Engineer: The target is ADP-ribosyl cyclase/cyclic ADP-ribose hydrolase from Pentapetalae, possibly one domain of it: MAVTNTSPSWKFHVFLSFRGVETRNKFTDHLYAAFIRTGLTVFKDDTELQRGQLIAPELLNSIEQSLSSVVILSPDYASSRWCLDELLTILRSRIDFGRFVFPVFYDVDPTDVRHQRGSFAEAFVKHGERFGDDSEKVRMWREALSQVADLSGWSSKARERSI
The starting binder, a 76-residue minibinder, is the first template: MRIYAFMYGPDGRYFRLEVESDDPEEALEIAVELLLLAVVGLAEEGEEDPEAARRAAEQVARFARELREERRRRRR
Every effect we discuss rests on how a structure prediction model judges the interface, so structures and outcomes alike are computed, not measured.

Engineer: The first variant carries two mutations, Asp11→Arg and Phe15→Val. In the template, Asp11 sits in a loop against the target's Phe100, and Phe15, on the second strand, lies against the target's Phe102. Beneficial, detrimental or neutral?

Analyst: Detrimental, by the prediction. The model finds no placement it trusts, so there are no new contacts to read. Valine is smaller than phenylalanine and has no ring, so it may cover Phe102 less well, but the arginine could equally be at fault. The template stays as it was.

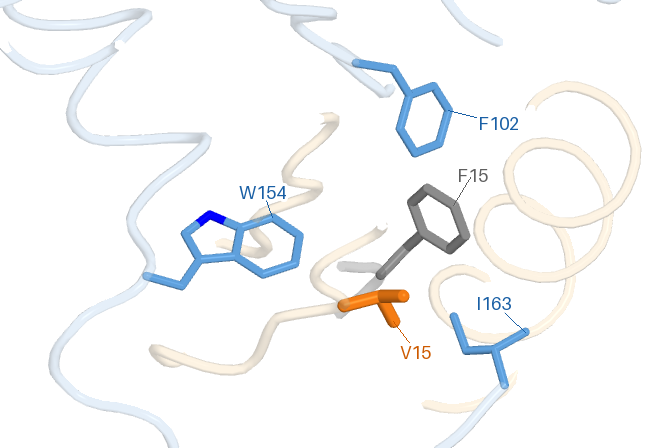
Close-up of Phe15→Val, with the old side chain gray, the new one orange and the target's Phe102, Trp154 and Ile163 blue. Only one of the repeated predictions is pictured each time, with dashes for its possible hydrogen bonds; the text follows the consensus of the predictions, so the two can differ.

Engineer: Next, Pro10→Ala with Leu35→Lys. The binder's Pro10 is a loop residue touching target Gly98 and Phe100. Its Leu35, on the first helix, packs against target Leu31 and Val104. How does this variant rank against the template?

Analyst: Below it, the model predicts. Again the pose is too uncertain to give contacts. Lysine would bring a charge to a greasy spot, a plausible cost, though the pair can't be separated. The template is unchanged.

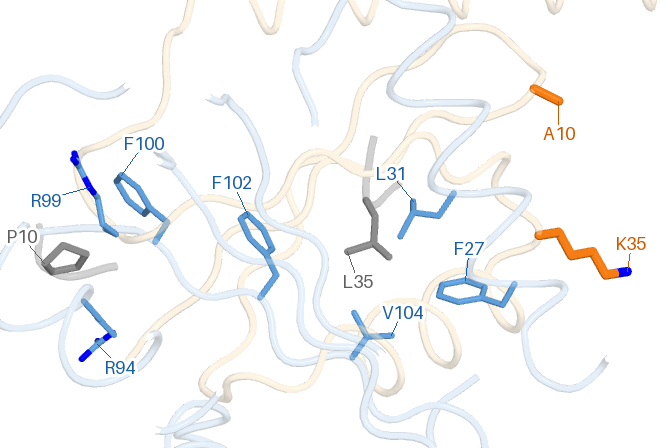
Pro10→Ala and Leu35→Lys, laid onto the earlier design's pose, near the target's Leu31, Phe100 and Val104.

Engineer: Now Met7→Lys and Leu35→Tyr. Met7, on the binder's first strand, runs along target Phe100, Val101 and Phe102; Leu35 has the contacts you just heard. Does the binder hold the target more avidly or less?

Analyst: Less avidly, it is predicted, and without a dependable pose. One likely factor is lysine's charge among those hydrophobic target residues, but tyrosine at 35 changes too, so the blame is shared. We keep the template.

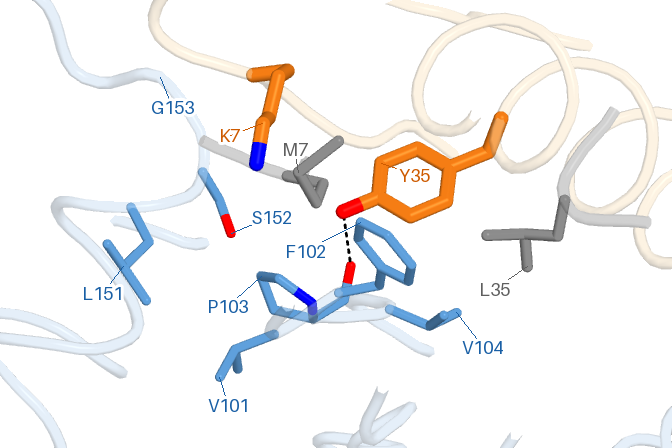
Close-up of Met7→Lys and Leu35→Tyr, with the target's Val101, Phe102 and Val104 among the residues drawn.

Engineer: Leu35→Tyr comes back, this time with Tyr14→Thr. Tyr14, on the second strand, makes only slight contact with target Ser152. Positive, negative or null for affinity?

Analyst: Negative, most likely, as far as the model can tell. No new contacts can be trusted. Tyr14 had little to lose, so the larger, more polar side chain at 35 is the likelier suspect, but this variant doesn't prove it. Nothing is carried forward.

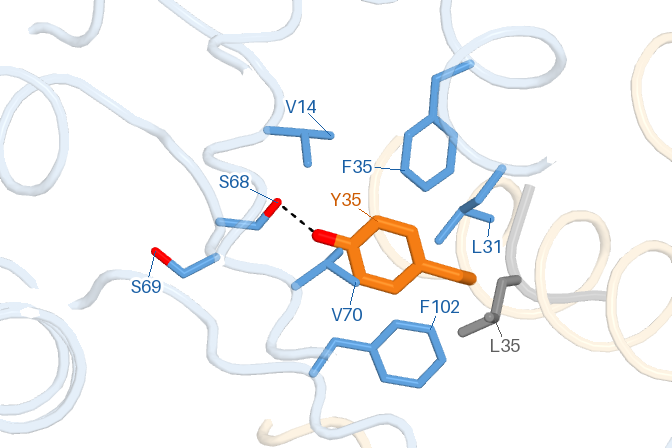
Close-up of Leu35→Tyr beside the target's Leu31, Phe35 and Phe102.

Engineer: A single mutation now: Val39→Ala. This first-helix valine packs against target Phe35 and Phe102. Which label fits?

Analyst: Detrimental, on the model's reading. The variant's pose isn't reliable, but only one residue changed, so the effect belongs to it. Alanine is smaller, and probably leaves the two target phenylalanines less well covered. The template keeps its valine.

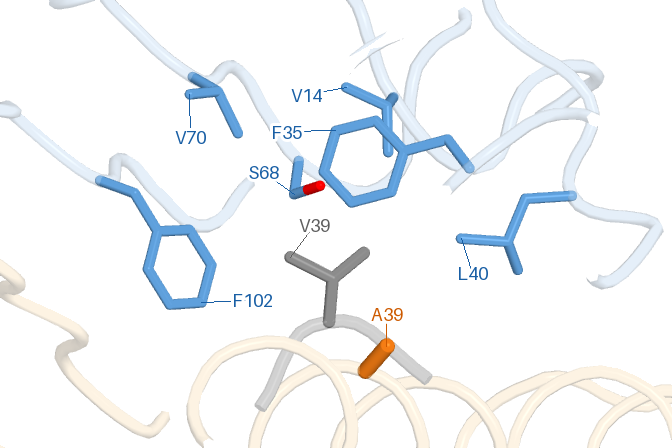
Val39→Ala, laid onto the earlier design's pose, near the target's Phe35, Leu40 and Phe102.

Engineer: One position along the same helix, Val40→Lys. Val40 packs on target Leu40. Where does the variant rank?

Analyst: Far above the template, by prediction, so Val40→Lys is carried forward and this variant becomes the new template. Lys40 still packs on target Leu40, perhaps because lysine's long carbon chain can lie against it while the charge stays in water. The whole pose also shifts: the binder's Tyr8 now pairs backbone to backbone with target Val101, while Arg2 loses its backbone pairing with Asp107. These contacts don't fully account for so large a gain.

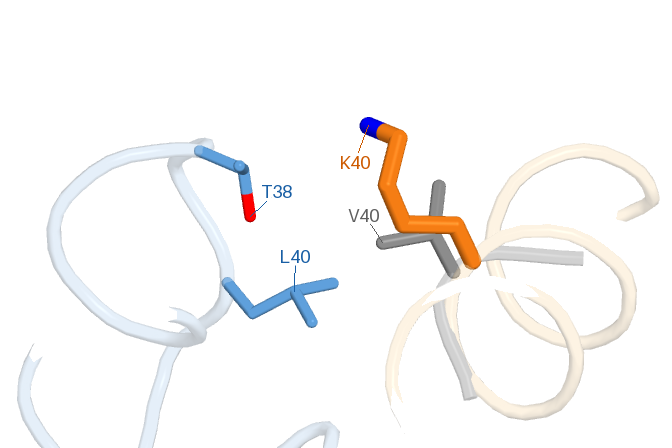
Close-up of Val40→Lys, with the target's Thr38 and Leu40.

Engineer: On that template, Tyr8→Leu. Tyr8, on the first strand, packs on target Val101, Pro103, Val148 and Leu151, and its side chain hydrogen-bonds to the backbone of Val148 and Leu151. More avid, or less?

Analyst: Apparently neither; predicted binding is about the same. Leu8 keeps the backbone pairing with Val101 and the packing on Val101, Pro103 and Leu151, but loses the side-chain hydrogen bonds. The retained hydrophobic contact may be enough to offset that. The template stays.

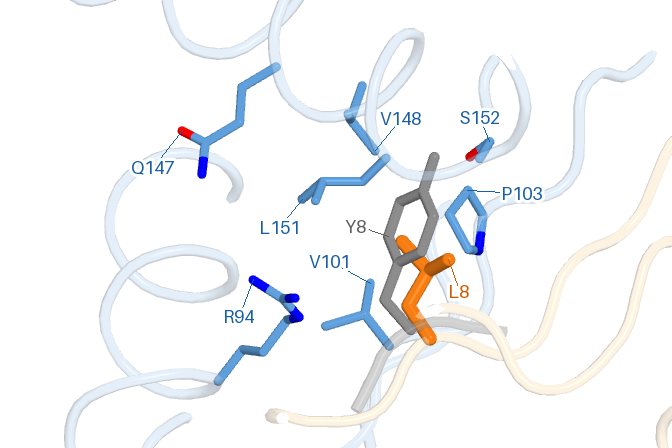
Close-up of Tyr8→Leu, with the target's Val101, Pro103, Val148 and Leu151 among the residues drawn.

Engineer: The same Tyr8→Leu, now joined by Glu48→Asp. Glu48 is a loop residue that packs on target Trp10 and forms a salt bridge with target Arg99. Positive, negative or null?

Analyst: Null, most likely, in the model's estimate. Leu8 behaves as before, and Asp48 makes no lasting contact with the target, perhaps because its side chain is shorter. Losing the salt bridge to Arg99 carries no visible predicted cost here. The template is unchanged.

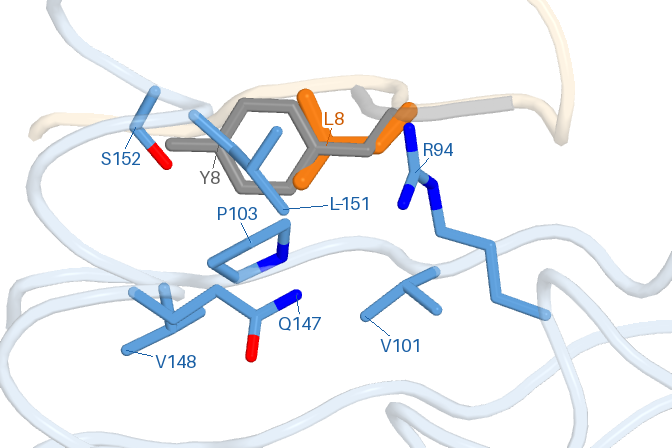
Close-up of Tyr8→Leu in the variant that also carries Glu48→Asp, with the target's Val101, Pro103 and Leu151 among the residues drawn.

Engineer: Then Leu36→Met with Glu58→Thr. Leu36, on the first helix, packs on target Phe35 and Thr38. Glu58, on the second helix, has no lasting contact. Beneficial, detrimental or neutral?

Analyst: Strongly detrimental, by prediction. Yet Met36 keeps both contacts and adds target Ala34, while Thr58 touches nothing steadily. The contacts at these two positions don't explain the drop, and the mutations can't be told apart. Neither is kept.

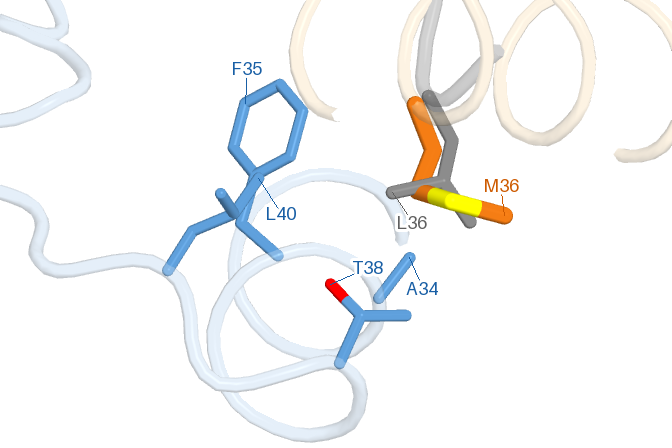
Close-up of Leu36→Met, with the target's Ala34, Phe35 and Thr38 among the residues drawn.

Engineer: Val32→Phe, alone. This first-helix valine packs on target Phe27, His30 and Leu31. How does the variant compare with the template?

Analyst: Far below it, the model predicts. Phe32 still reaches His30 and Leu31 and gains Ala34, but loses Phe27. The binder's Ile3 also loses its packing on target Phe27 and Tyr106. The larger ring probably doesn't fit the space valine filled. Valine stays.

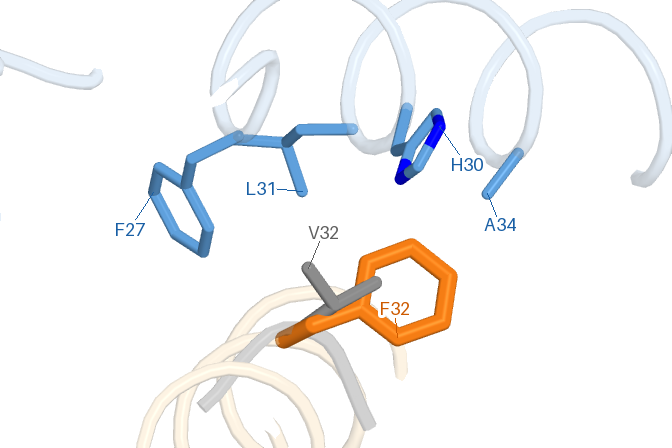
Close-up of Val32→Phe, with the target's Phe27, His30, Leu31 and Ala34.

Engineer: Back to the first strand for Met7→Ile. In this template Met7 packs on target Phe100 and Phe102. More avid or less?

Analyst: Much less avid, it is predicted. Ile7 holds on to Phe102 but loses Phe100, and the binder's Phe15 drops its contact with Phe102 as well. Isoleucine is shorter than methionine, which may be why it no longer spans both phenylalanines. The template keeps methionine.

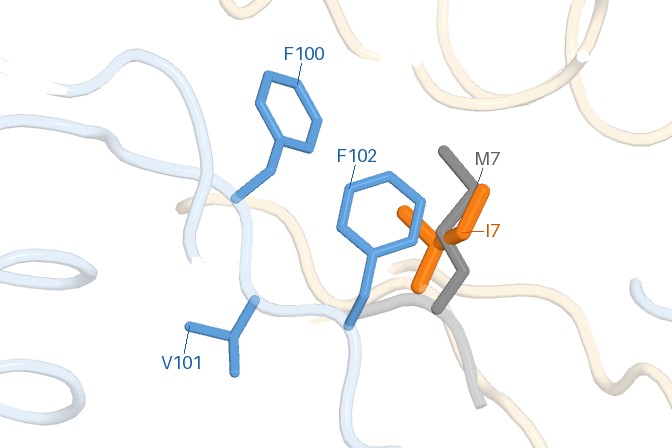
Close-up of Met7→Ile, with the target's Phe100, Val101 and Phe102.

Engineer: Val39→Ala again, now on the template with Lys40. Here Val39 packs on target Val14, Phe35, Leu40 and Phe102. Positive, negative or null?

Analyst: Negative, most likely, and by a wide margin in the prediction. The pose can't be trusted in detail. The earlier explanation still fits: alanine has too little bulk for a pocket lined by four hydrophobic residues. The template is unchanged.

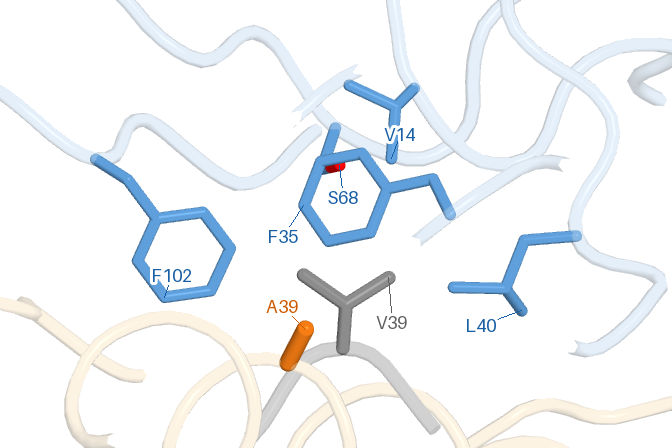
Close-up of Val39→Ala, with the target's Val14, Phe35, Leu40 and Phe102 among the residues drawn.

Engineer: Leu36→Tyr, by itself this time. Leu36 packs on target Phe35 and Thr38, as before. Your label?

Analyst: Detrimental, and heavily so, according to the model, which offers no firm pose. Tyrosine is bulkier and more polar than leucine, so a poor fit is a reasonable guess. Leucine remains in the template.

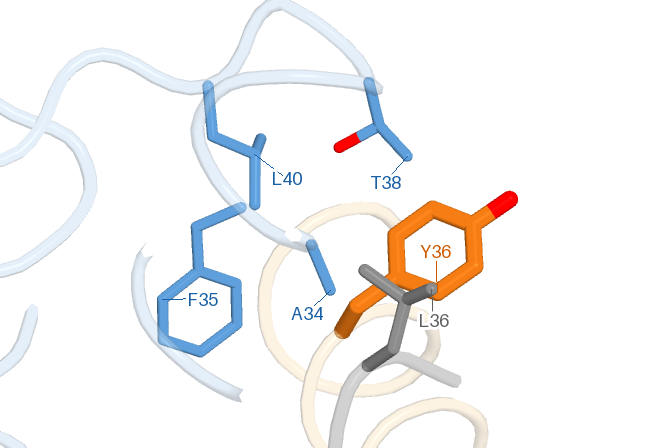
Close-up of Leu36→Tyr, with the target's Ala34, Phe35, Thr38 and Leu40.

Engineer: Another mutation at position 8: Tyr8→Ile. The tyrosine has the same packing, backbone pairing and side-chain hydrogen bonds as before. Above, below or level?

Analyst: About level with the template, by prediction. Ile8 keeps the backbone pairing with target Val101, packs on Val101, Pro103 and Leu151, and adds Ser152. As with leucine, hydrophobic contact may make up for the lost hydrogen bonds. Tyr8 stays in the template.

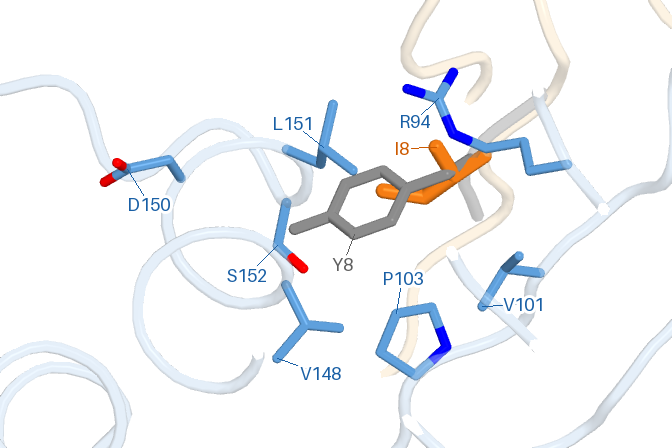
Close-up of Tyr8→Ile, with the target's Val101, Pro103, Leu151 and Ser152 among the residues drawn.

Engineer: Two on the second strand: Phe15→Gln and Val19→Leu. Phe15 packs on target Phe102, and Val19 only grazes target Ile163. More avid or less?

Analyst: Far less avid, it is predicted, with no reliable pose. Glutamine swaps an aromatic ring for a polar group beside Phe102, a likely cost, but Val19→Leu can't be cleared. The template stands.

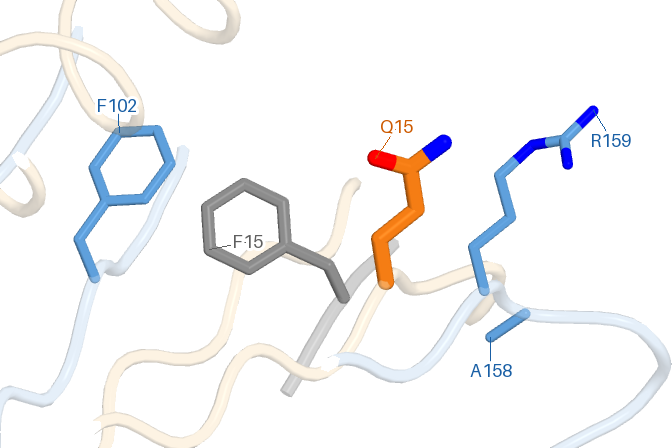
Close-up of Phe15→Gln, with the target's Phe102, Ala158 and Arg159.

Engineer: Arg2→Glu. Arg2, near the start of the first strand, has only light contact with target Phe105 and Asp107. How would you rate it for affinity?

Analyst: Negative, most likely, and the predicted loss is large. No new contacts can be read with confidence. Glutamate puts a negative charge near the target's own negative Asp107, so repulsion is the probable reason. Arginine is kept.

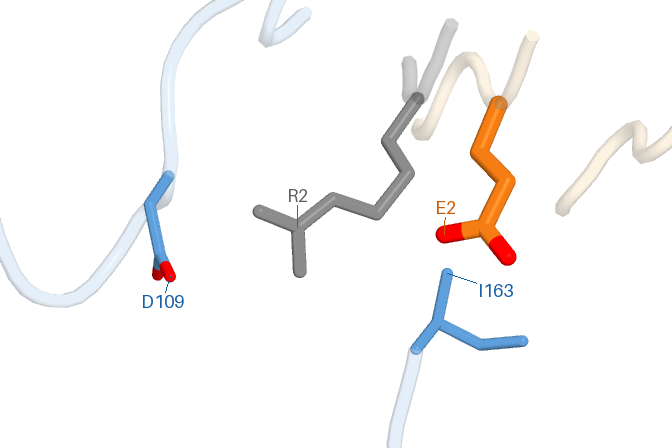
Close-up of Arg2→Glu, with the target's Asp109 and Ile163.

Engineer: Leu28→Glu with Glu47→Pro. Leu28, on the first helix, packs on target Lys26, Phe27 and His30; Glu47, in a loop, just brushes target Leu67. Beneficial, detrimental or neutral?

Analyst: Beneficial, the model predicts, by a clear margin, so both mutations are carried forward. Glu28 packs on target Phe27 and Tyr106 and hydrogen-bonds to Tyr106. Pro47 packs on Trp10 and Leu67, where a compact nonpolar side chain plausibly suits. Arg2 also regains its backbone pairing with Asp107. Which mutation matters more is unknown.

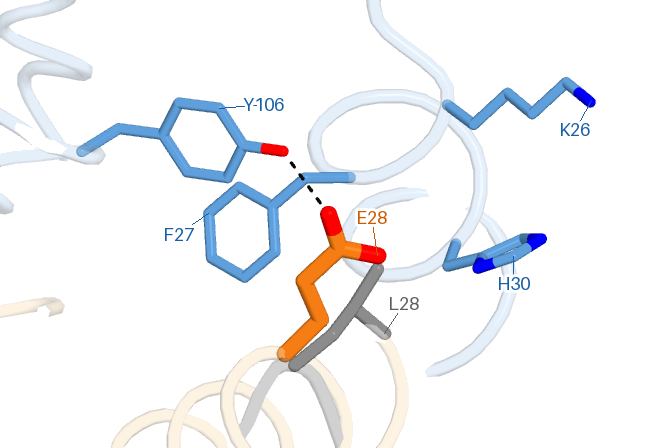
Close-up of Leu28→Glu, with the target's Lys26, Phe27, His30 and Tyr106.

Engineer: So where does the template end up?

Analyst: This last variant is the overall best, predicted to be far better than the start. It carries Val40→Lys, Leu28→Glu and Glu47→Pro: MRIYAFMYGPDGRYFRLEVESDDPEEAEEIAVELLLLAVKGLAEEGPEDPEAARRAAEQVARFARELREERRRRRR

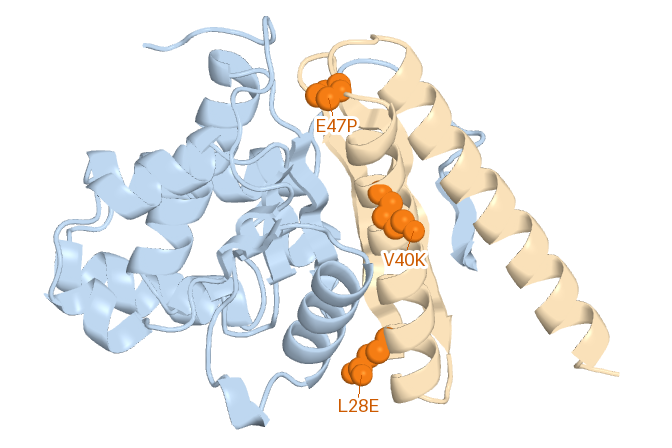
The whole final complex, target pale blue and binder pale orange, with the side chains that differ from the start as orange spheres.

Engineer: What does this target want from a binder?

Analyst: The predictions favor a first strand that pairs, backbone to backbone, with the target's strand from Val101 to Asp107, and a first helix that packs beside it. On the strand, position 7 wants a long, flexible hydrophobic side chain: methionine outdoes isoleucine alone, and lysine failed in company. Position 8 is forgiving, with tyrosine, leucine and isoleucine about equal. Position 2 should not be negative, so close to Asp107.

Engineer: And the helix?

Analyst: Valine is favored at 39, where alanine loses twice on its own, and at 32, where phenylalanine loses. Leucine is favored at 36: tyrosine fails alone, while methionine's poor result is shared with a second mutation. Leucine also looks right at 35, though lysine and tyrosine were only tried there alongside other changes. Lysine at 40 is the one gain traced to a single mutation. Glutamate at 28 and proline at 47 are favored as a pair.

Engineer: What should a designer avoid?

Analyst: Shrinking the valine at 39, forcing rings into 32 or 36, and placing negative charge beside Asp107. Replacing Phe15 also looks risky, since both variants without it fell, but each carried another mutation. All of this is what the model favors; whether any of these designs really binds is unknown.